Target: a bacterial winged helix-turn-helix domain-containing protein.

Target sequence: MLTHIGITAGEIWQYLDQKESATLDELVRNIKKPRELVLMSLGWLSREGHVSVGDEHSNYVARLSSSSHA

Starting antibody Fv, numbered sequentially along each chain: VH: QVQLQQPGAEVVKPGASVRLSCKASGYTSPIQFINWVKQRPGQGLEWIGNIDLLSGKTNHNEKFKSKATLTADTSSSTAYMQLSSLTSDDSAVYYCARYNFKQLAFDYWGQGTTLTVSS VL: DVQMTQSPASLSVSVGETVTITCRASENIKNRLAWYQQKQGKSPQLLVYAASNLAAGVPSRFSGSGSGTQYSLKINSLQSEDFGSYYCQHGKLSSPTFGSGTKLEIK

Backbone model:
Amino acid sequence: MLTHIGITAGEIWQYLDQKESATLDELVRNIKKPRELVLMSLGWLSREGHVSVGDEHSNYVARLSSSSHA
Amino acid sequence: QVQLQQPGAEVVKPGASVRLSCKASGYTSPIQFINWVKQRPGQGLEWIGNIDLLSGKTNHNEKFKSKATLTADTSSSTAYMQLSSLTSDDSAVYYCARYNFKQLAFDYWGQGTTLTVSS
Amino acid sequence: DVQMTQSPASLSVSVGETVTITCRASENIKNRLAWYQQKQGKSPQLLVYAASNLAAGVPSRFSGSGSGTQYSLKINSLQSEDFGSYYCQHGKLSSPTFGSGTKLEIK
């Protein structure tokens, strides 16, 4: 499980590095991993300060965090 | 402490292939990209490509895509770069370096391997 | 891929002088700009990240600045240990391209 989360986290980070931001639906479509795994990996990335996740009630929007995350 | 260990030198013949290694230690992050950088004598730094030690996913500089093949052994935390069809233009120092995902920069570098392509 | 145009290619200066090295990106890189110092015969070392943040242990006579497409590294009151080569880099994981370098030599 942790290996799968780590691999998926790396794929999400690289996708956001190229696209600047993405919805959860876009991530699931393009990473081609189960939605639950994408969510767990976003949670880990957010906890570590690599990603910020905005709350749009029908869909989350993720983007890379800066080193000076406010 | 993060360390990247590379062999000091390799000597090979034109037309052969060589596999260079970069062993990472001291990592605690599940996301570990190792970058490869070429430097010819008296010349600047050229980025070749990188690889995720965990997933094996790669990114390449298009210039080097047919020259360099990147692989990884996750169990030994070792990145490999195979250089094919060697010519004198491939004689250089080859560094490996870690990408830091917070600084968005290469924070640790190996000592470099000096590759000499000589008949 | 973003092209990094670095100038000057070389610079001959005396200890105590102030030096400015510039780096121009072919597109806005949003402060994702690193500077590296490479002393003769050594591996490069990270000097500045995110355009203006000094890496650990880097003396305060170094400073990075800039935004958008234009970035600079400044060395105030140059010391003898500062001679060597300097490289800028776009800090993008999928394409972290280097500038061509600046060789800083004793006059």

All structures and binding effects described here came from modeling, and none was tested experimentally.

## Design 1

Heavy-chain I31->V with light-chain K92->L was predicted to destabilize the complex. In CDR-H1, I31 had rested against target A9, G10 and W44, while K92 in CDR-L3 only grazed target D17 and Q18. Valine is one carbon shorter and may have filled that hydrophobic patch less well. However, no reliable binding mode emerged, so the new contacts were unknown. The starting design was kept.

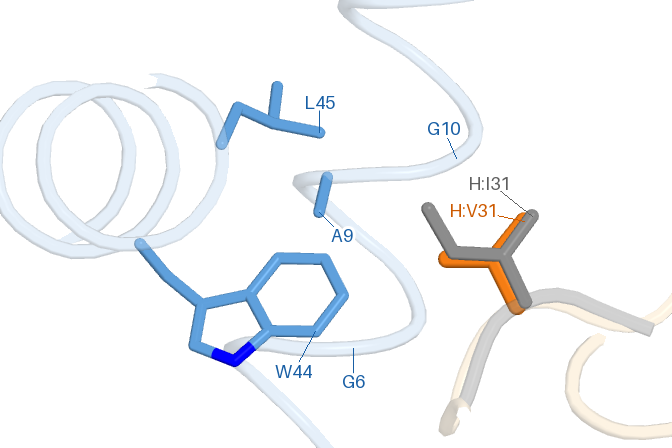
Heavy-chain I31->V near target A9, G10 and W44, with the old side chain gray, the new one orange and target residues blue. The close-ups each come from a single predicted structure, whose polar contacts are dashed; a bond that most other predictions lack is treated as absent in the text.

## Design 2

Pairing heavy-chain I31->V with heavy-chain L104->E was also predicted to destabilize the complex. L104 in CDR-H3 had lain against target W13, where a negative charge could be costly to bury. The model could not place this antibody with confidence. Two unfavorable designs now shared V31, but neither isolated it.

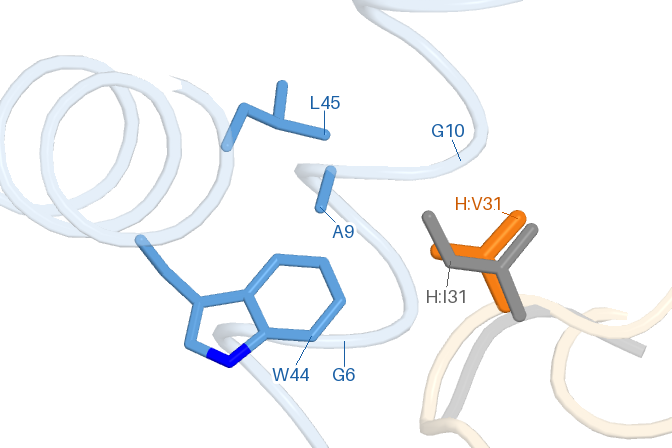
Heavy-chain I31->V among target G6, A9, G10, W44 and L45.

## Design 3

Heavy-chain I31->K and F33->Q, both in CDR-H1, were together predicted to destabilize the complex. I31 had covered target A9, G10 and W44, and F33 had leaned on target Q14. Charged and polar replacements may have been harder to shield from water, although the modeled arrangement was too uncertain to show this.

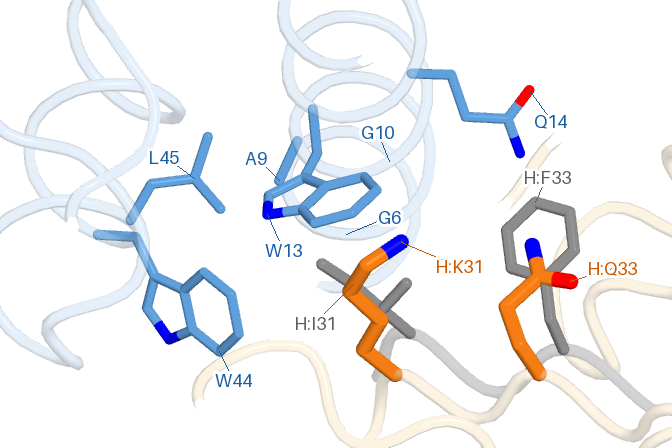
Heavy-chain I31->K and F33->Q with target A9, G10, Q14 and W44.

## Design 4

With heavy-chain F33->V and F101->V, predicted stability was about unchanged. V33 kept only a faint contact with target Q14, whereas V101 in CDR-H3 stayed against target W13 and also reached H50. The antibody shifted: heavy-chain I31 left target A9 and W44 for W13, and heavy-chain P30 met target H50. These gains and losses may have offset each other. The starting design remained the best design so far.

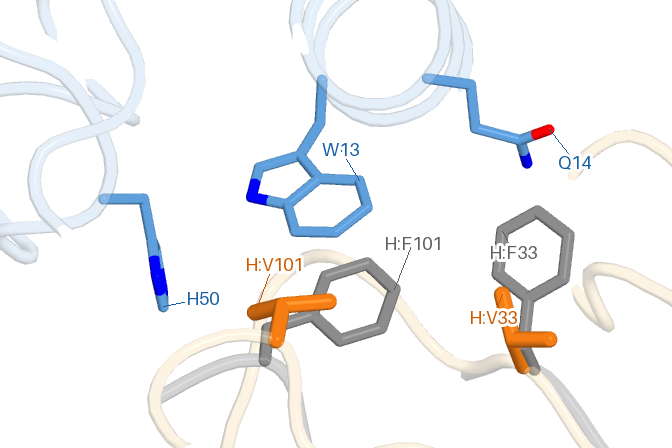
Heavy-chain F101->V and F33->V beside target W13, Q14 and H50.

## Design 5

Combining heavy-chain F101->V with light-chain L93->R was predicted to destabilize the complex strongly. F101 had contacted target W13. L93 in CDR-L3 had nestled against target W13 and Q14 while its backbone hydrogen-bonded to D17. No dependable structure was obtained. Because V101 had been tolerated in design 4, albeit with a different partner, the bulky, charged R93 was the likelier cause.

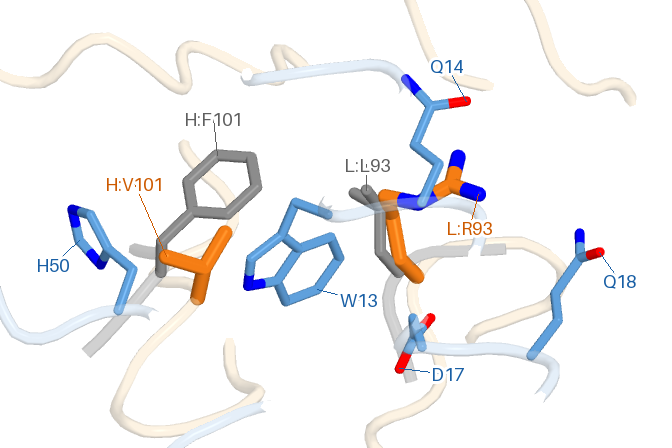
Light-chain L93->R and heavy-chain F101->V around target W13, Q14, D17 and H50.

## Design 6

Heavy-chain S55->G left the predicted stability essentially the same. This CDR-H2 serine had sat against target I7, which glycine only brushed. The small serine contact apparently contributed little, and the substitution was not kept.

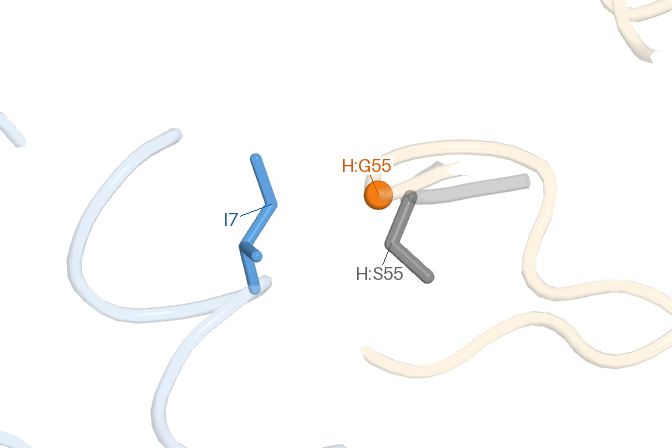
Heavy-chain S55->G next to target I7.

## Design 7

Heavy-chain L104->Y plus light-chain R32->K was predicted to destabilize the complex. L104 had touched target W13, and R32 in CDR-L1 had formed a salt bridge with target D17. Tyrosine may have been too bulky, and lysine keeps the charge but lacks arginine's reach and broad hydrogen-bonding group. Without a trustworthy pose, neither explanation could be checked.

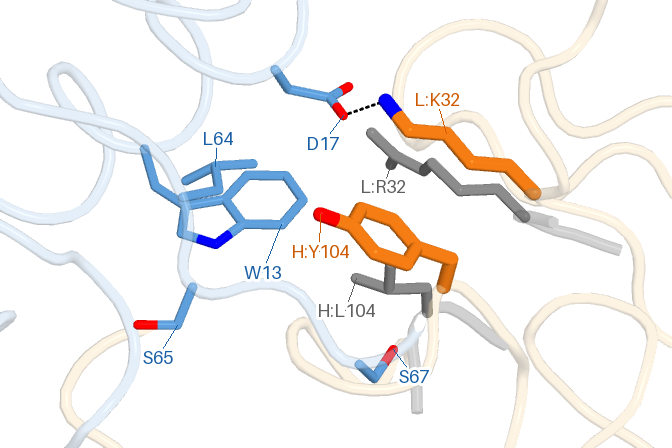
Heavy-chain L104->Y and light-chain R32->K near target W13 and D17.

## Design 8

Heavy-chain D52->F and K102->N were predicted to stabilize the complex. D52 in CDR-H2 had made no consistent target contact, but F52 lay against target I7 and G10. Glycine leaves an open patch on a helix, which a flat ring can cover while meeting the neighboring isoleucine. In CDR-H3, position 102 exchanged target H50 for H69.

Elsewhere, heavy-chain F101 picked up target H50, light-chain K30 settled against target E20, and the backbone of light-chain S94 hydrogen-bonded to target D17. The new hydrophobic contact was a plausible source of the gain, though the substitutions were not tested separately. Both were carried forward in the new best design so far.

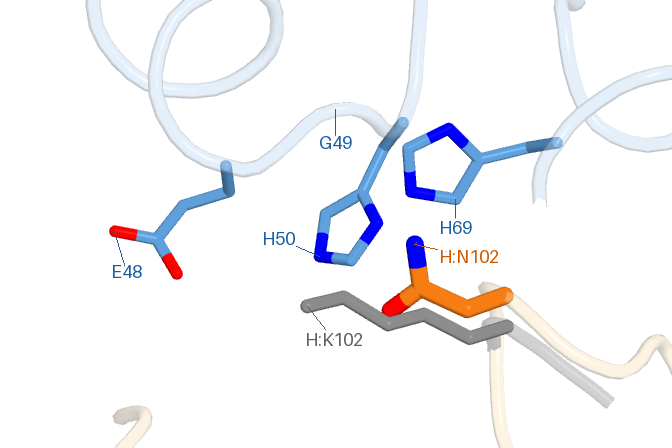
Heavy-chain K102->N with target E48, G49, H50 and H69.

## Design 9

Relative to design 8, light-chain R32->I with S94->Q was predicted to destabilize the complex severely. R32 had supplied a salt bridge to target D17, and S94 in CDR-L3 had hydrogen-bonded to target D17 and Q18. Isoleucine cannot pair with a carboxylate, so losing the salt bridge probably mattered. The binding geometry was unresolved, however, and Q94 may have contributed.

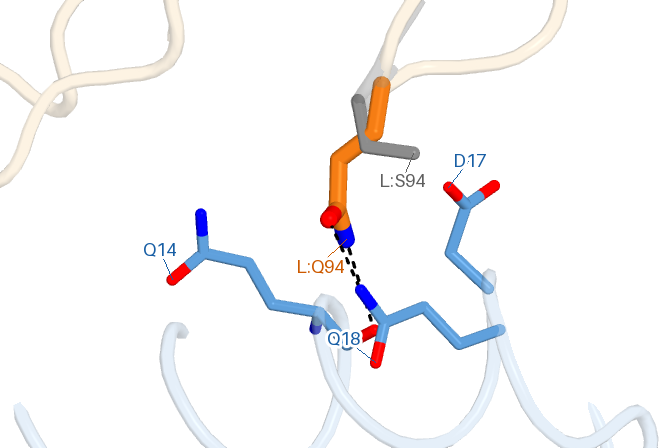
Light-chain S94->Q beside target Q14, D17 and Q18.

## Design 10

Heavy-chain F33->Y was predicted to be roughly neutral. Tyrosine replaced the nonpolar contact with target Q14 with a hydrogen bond. Light-chain R32 gained a hydrogen bond to the backbone of target D17, while light-chain S94 lost its side-chain bond to that residue. The polar contacts seemed to have been rearranged without net benefit, and design 8 stayed ahead as the best design so far.

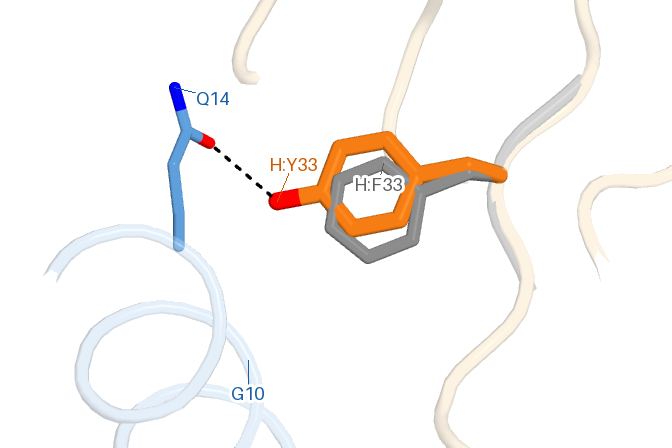
Heavy-chain F33->Y near target G10 and Q14.

## Design 11

On its own, heavy-chain L104->Q was predicted to stabilize the complex. Leucine had contacted target W13 and S66, whereas glutamine kept only W13. Light-chain R32 also gained a hydrogen bond to the backbone of target D17. That bond had appeared in design 10 without an overall gain, so the contacts did not fully explain the result. A flexible, uncharged amide may suit this partly polar setting while still lying against the tryptophan. This became the best design so far.

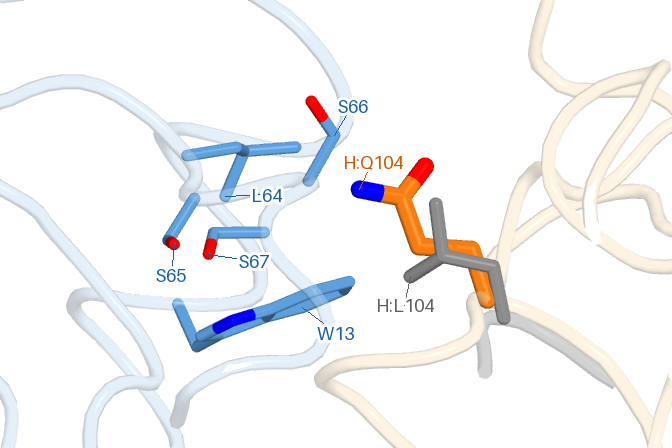
Heavy-chain L104->Q with target W13, L64, S66 and S67.

## Design 12

Heavy-chain F33->L together with S55->I was predicted to destabilize the complex greatly compared with design 11. F33 had contacted target Q14 and S55 target I7, but no credible pose was found for their replacements. Design 4 had tolerated an aliphatic residue at 33, so crowding by the branched I55 was one possibility, though it was never isolated.

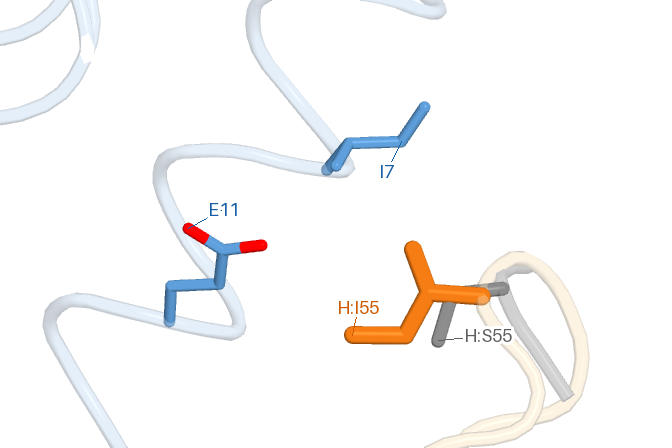
Heavy-chain S55->I beside target I7 and E11.

## Design 13

Heavy-chain F101->L and light-chain S94->W were jointly predicted to stabilize the complex. L101 retained contacts with target W13 and H50, suggesting that an aromatic ring was unnecessary there. W94 preserved the backbone hydrogen bond to target D17 but gave up serine's side-chain bonds to D17 and Q18. No new contact accounted for the improvement. Both substitutions were carried forward, making this the best design so far.

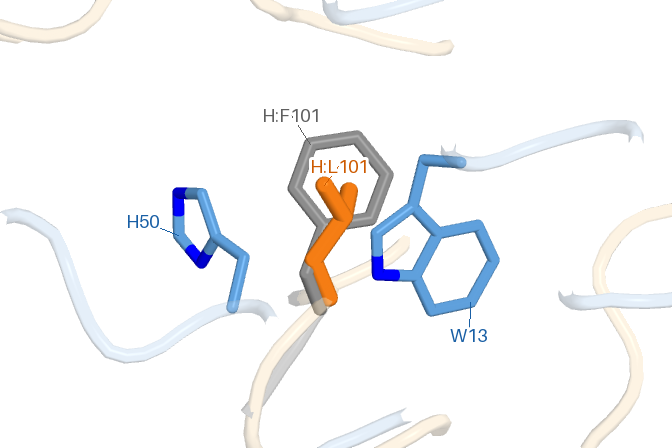
Heavy-chain F101->L alongside target W13 and H50.

## Design 14

Against design 13, heavy-chain Y99->R with Q104->I was predicted to destabilize the complex markedly. R99 in CDR-H3 kept tyrosine's contact with target W13 and added a salt bridge to D17. I104 lost W13 and only skimmed D17. Heavy-chain F33 reached target W13 and heavy-chain N102 bonded to the backbone of target G49, but light-chain W94 lost its backbone bond to D17. The new salt bridge apparently could not make up for disturbing the existing arrangement around W13 and D17.

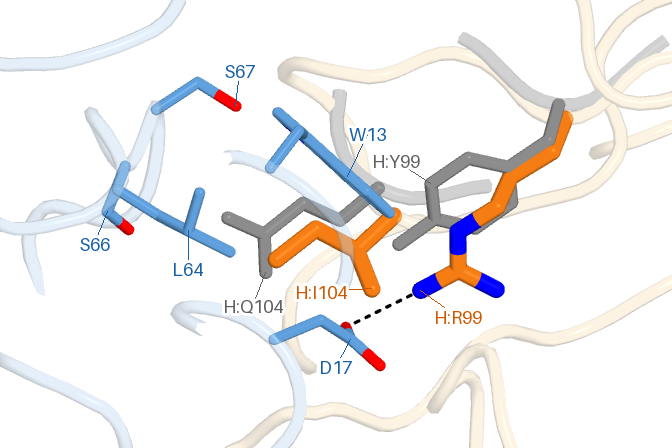
Heavy-chain Q104->I and Y99->R around target W13 and D17.

## Design 15

Heavy-chain P30->T and the light-chain reversion W94->S made little difference to predicted stability. T30 in CDR-H1 contacted target W44, as proline had. S94 kept the backbone bond to target D17 and restored side-chain bonds to D17 and Q18, and light-chain K92 also bonded to Q18. Meanwhile, heavy-chain N59 and light-chain L93 both lost contact with target Q14, perhaps canceling those gains. Design 13 was retained.

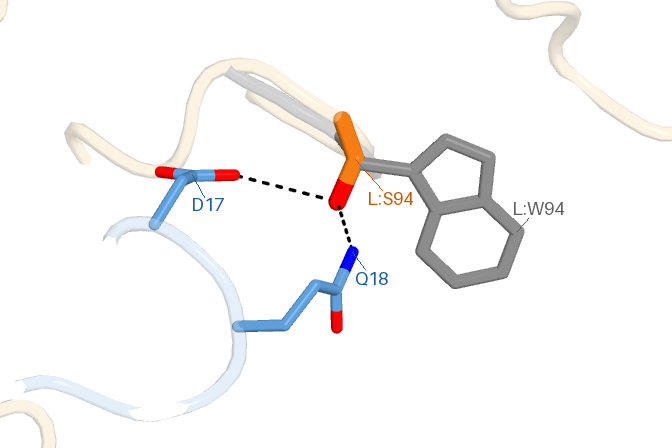
Light-chain W94->S near target D17 and Q18.

## Design 16

Heavy-chain P30->W with light-chain L93->R was predicted to destabilize the complex sharply. W30 kept target W44 and extended to L2, I5 and G6. R93, however, lost leucine's contacts with target W13 and Q14 and its backbone bond to D17, remaining only loosely near D17. Light-chain W94 gained contact with target Q14 but lost its own bond to D17. Heavy-chain N59 lost target Q14, and heavy-chain Q104 lost W13. As in design 5, R93 was the likelier culprit, although W30 could also have displaced the antibody. Neither substitution was kept.

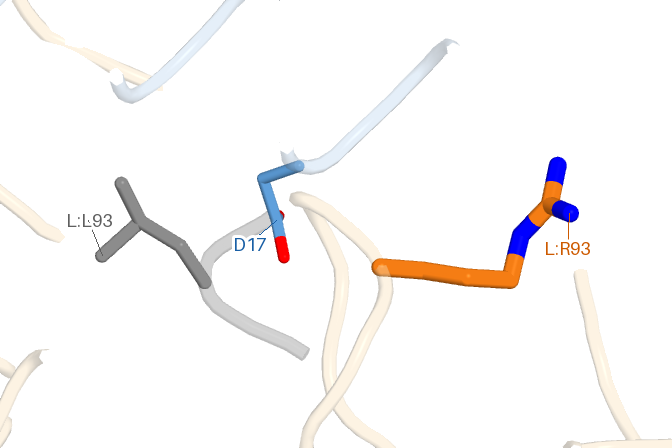
Light-chain L93->R near target D17, with the old binder overlaid on the new pose.

## The final design

Design 13 was the best overall, carrying heavy-chain D52->F, F101->L, K102->N and L104->Q, and light-chain S94->W. Its modeled interface was confident, and the complex was predicted to be much more stable than the starting one.

Final sequence: VH: QVQLQQPGAEVVKPGASVRLSCKASGYTSPIQFINWVKQRPGQGLEWIGNIFLLSGKTNHNEKFKSKATLTADTSSSTAYMQLSSLTSDDSAVYYCARYNLNQQAFDYWGQGTTLTVSS VL: DVQMTQSPASLSVSVGETVTITCRASENIKNRLAWYQQKQGKSPQLLVYAASNLAAGVPSRFSGSGSGTQYSLKINSLQSEDFGSYYCQHGKLWSPTFGSGTKLEIK

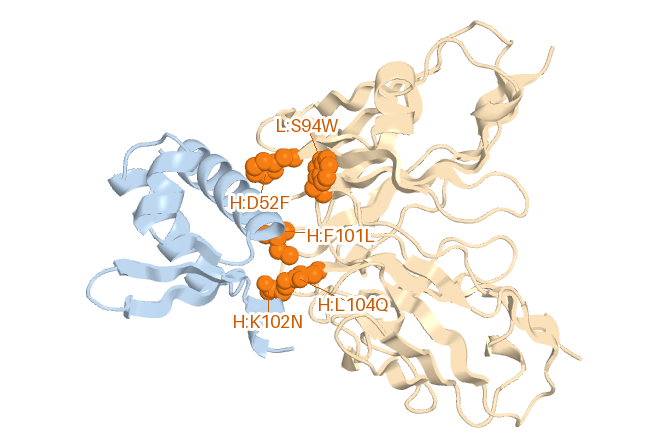
The whole final complex, with the target pale blue, the antibody pale orange and side chains that differ from the start as orange spheres.

## What the predictions favored

The predictions favored an interface centered on the target helix running through I7, G10, W13, Q14 and D17. At the hydrophobic end, heavy-chain F52 and L54 covered target I7 and the neighboring glycines, while heavy-chain P30 and I31 met target W44. Target W13 was best surrounded by uncharged side chains: heavy-chain Y99, L101 and Q104, and light-chain L93. Glutamine at heavy-chain 104 was the only substitution predicted to help in isolation.

The polar sites favored complementary partners. Light-chain R32 and K30 formed salt bridges with target D17 and E20, respectively, and the backbones of light-chain 93 and 94 also bonded to D17. Heavy-chain K57 and N59 hydrogen-bonded to target Q14, and heavy-chain N102 to target H50.

The models tolerated tyrosine at heavy-chain 33, glycine at heavy-chain 55, and either serine or tryptophan at light-chain 94. They argued against replacing heavy-chain I31 or light-chain R32, enlarging heavy-chain S55, or placing charges beside target W13, especially arginine at light-chain 93, though all these warnings came from paired substitutions. Added contacts did not pay off when the existing ones around target W13 and D17 were lost.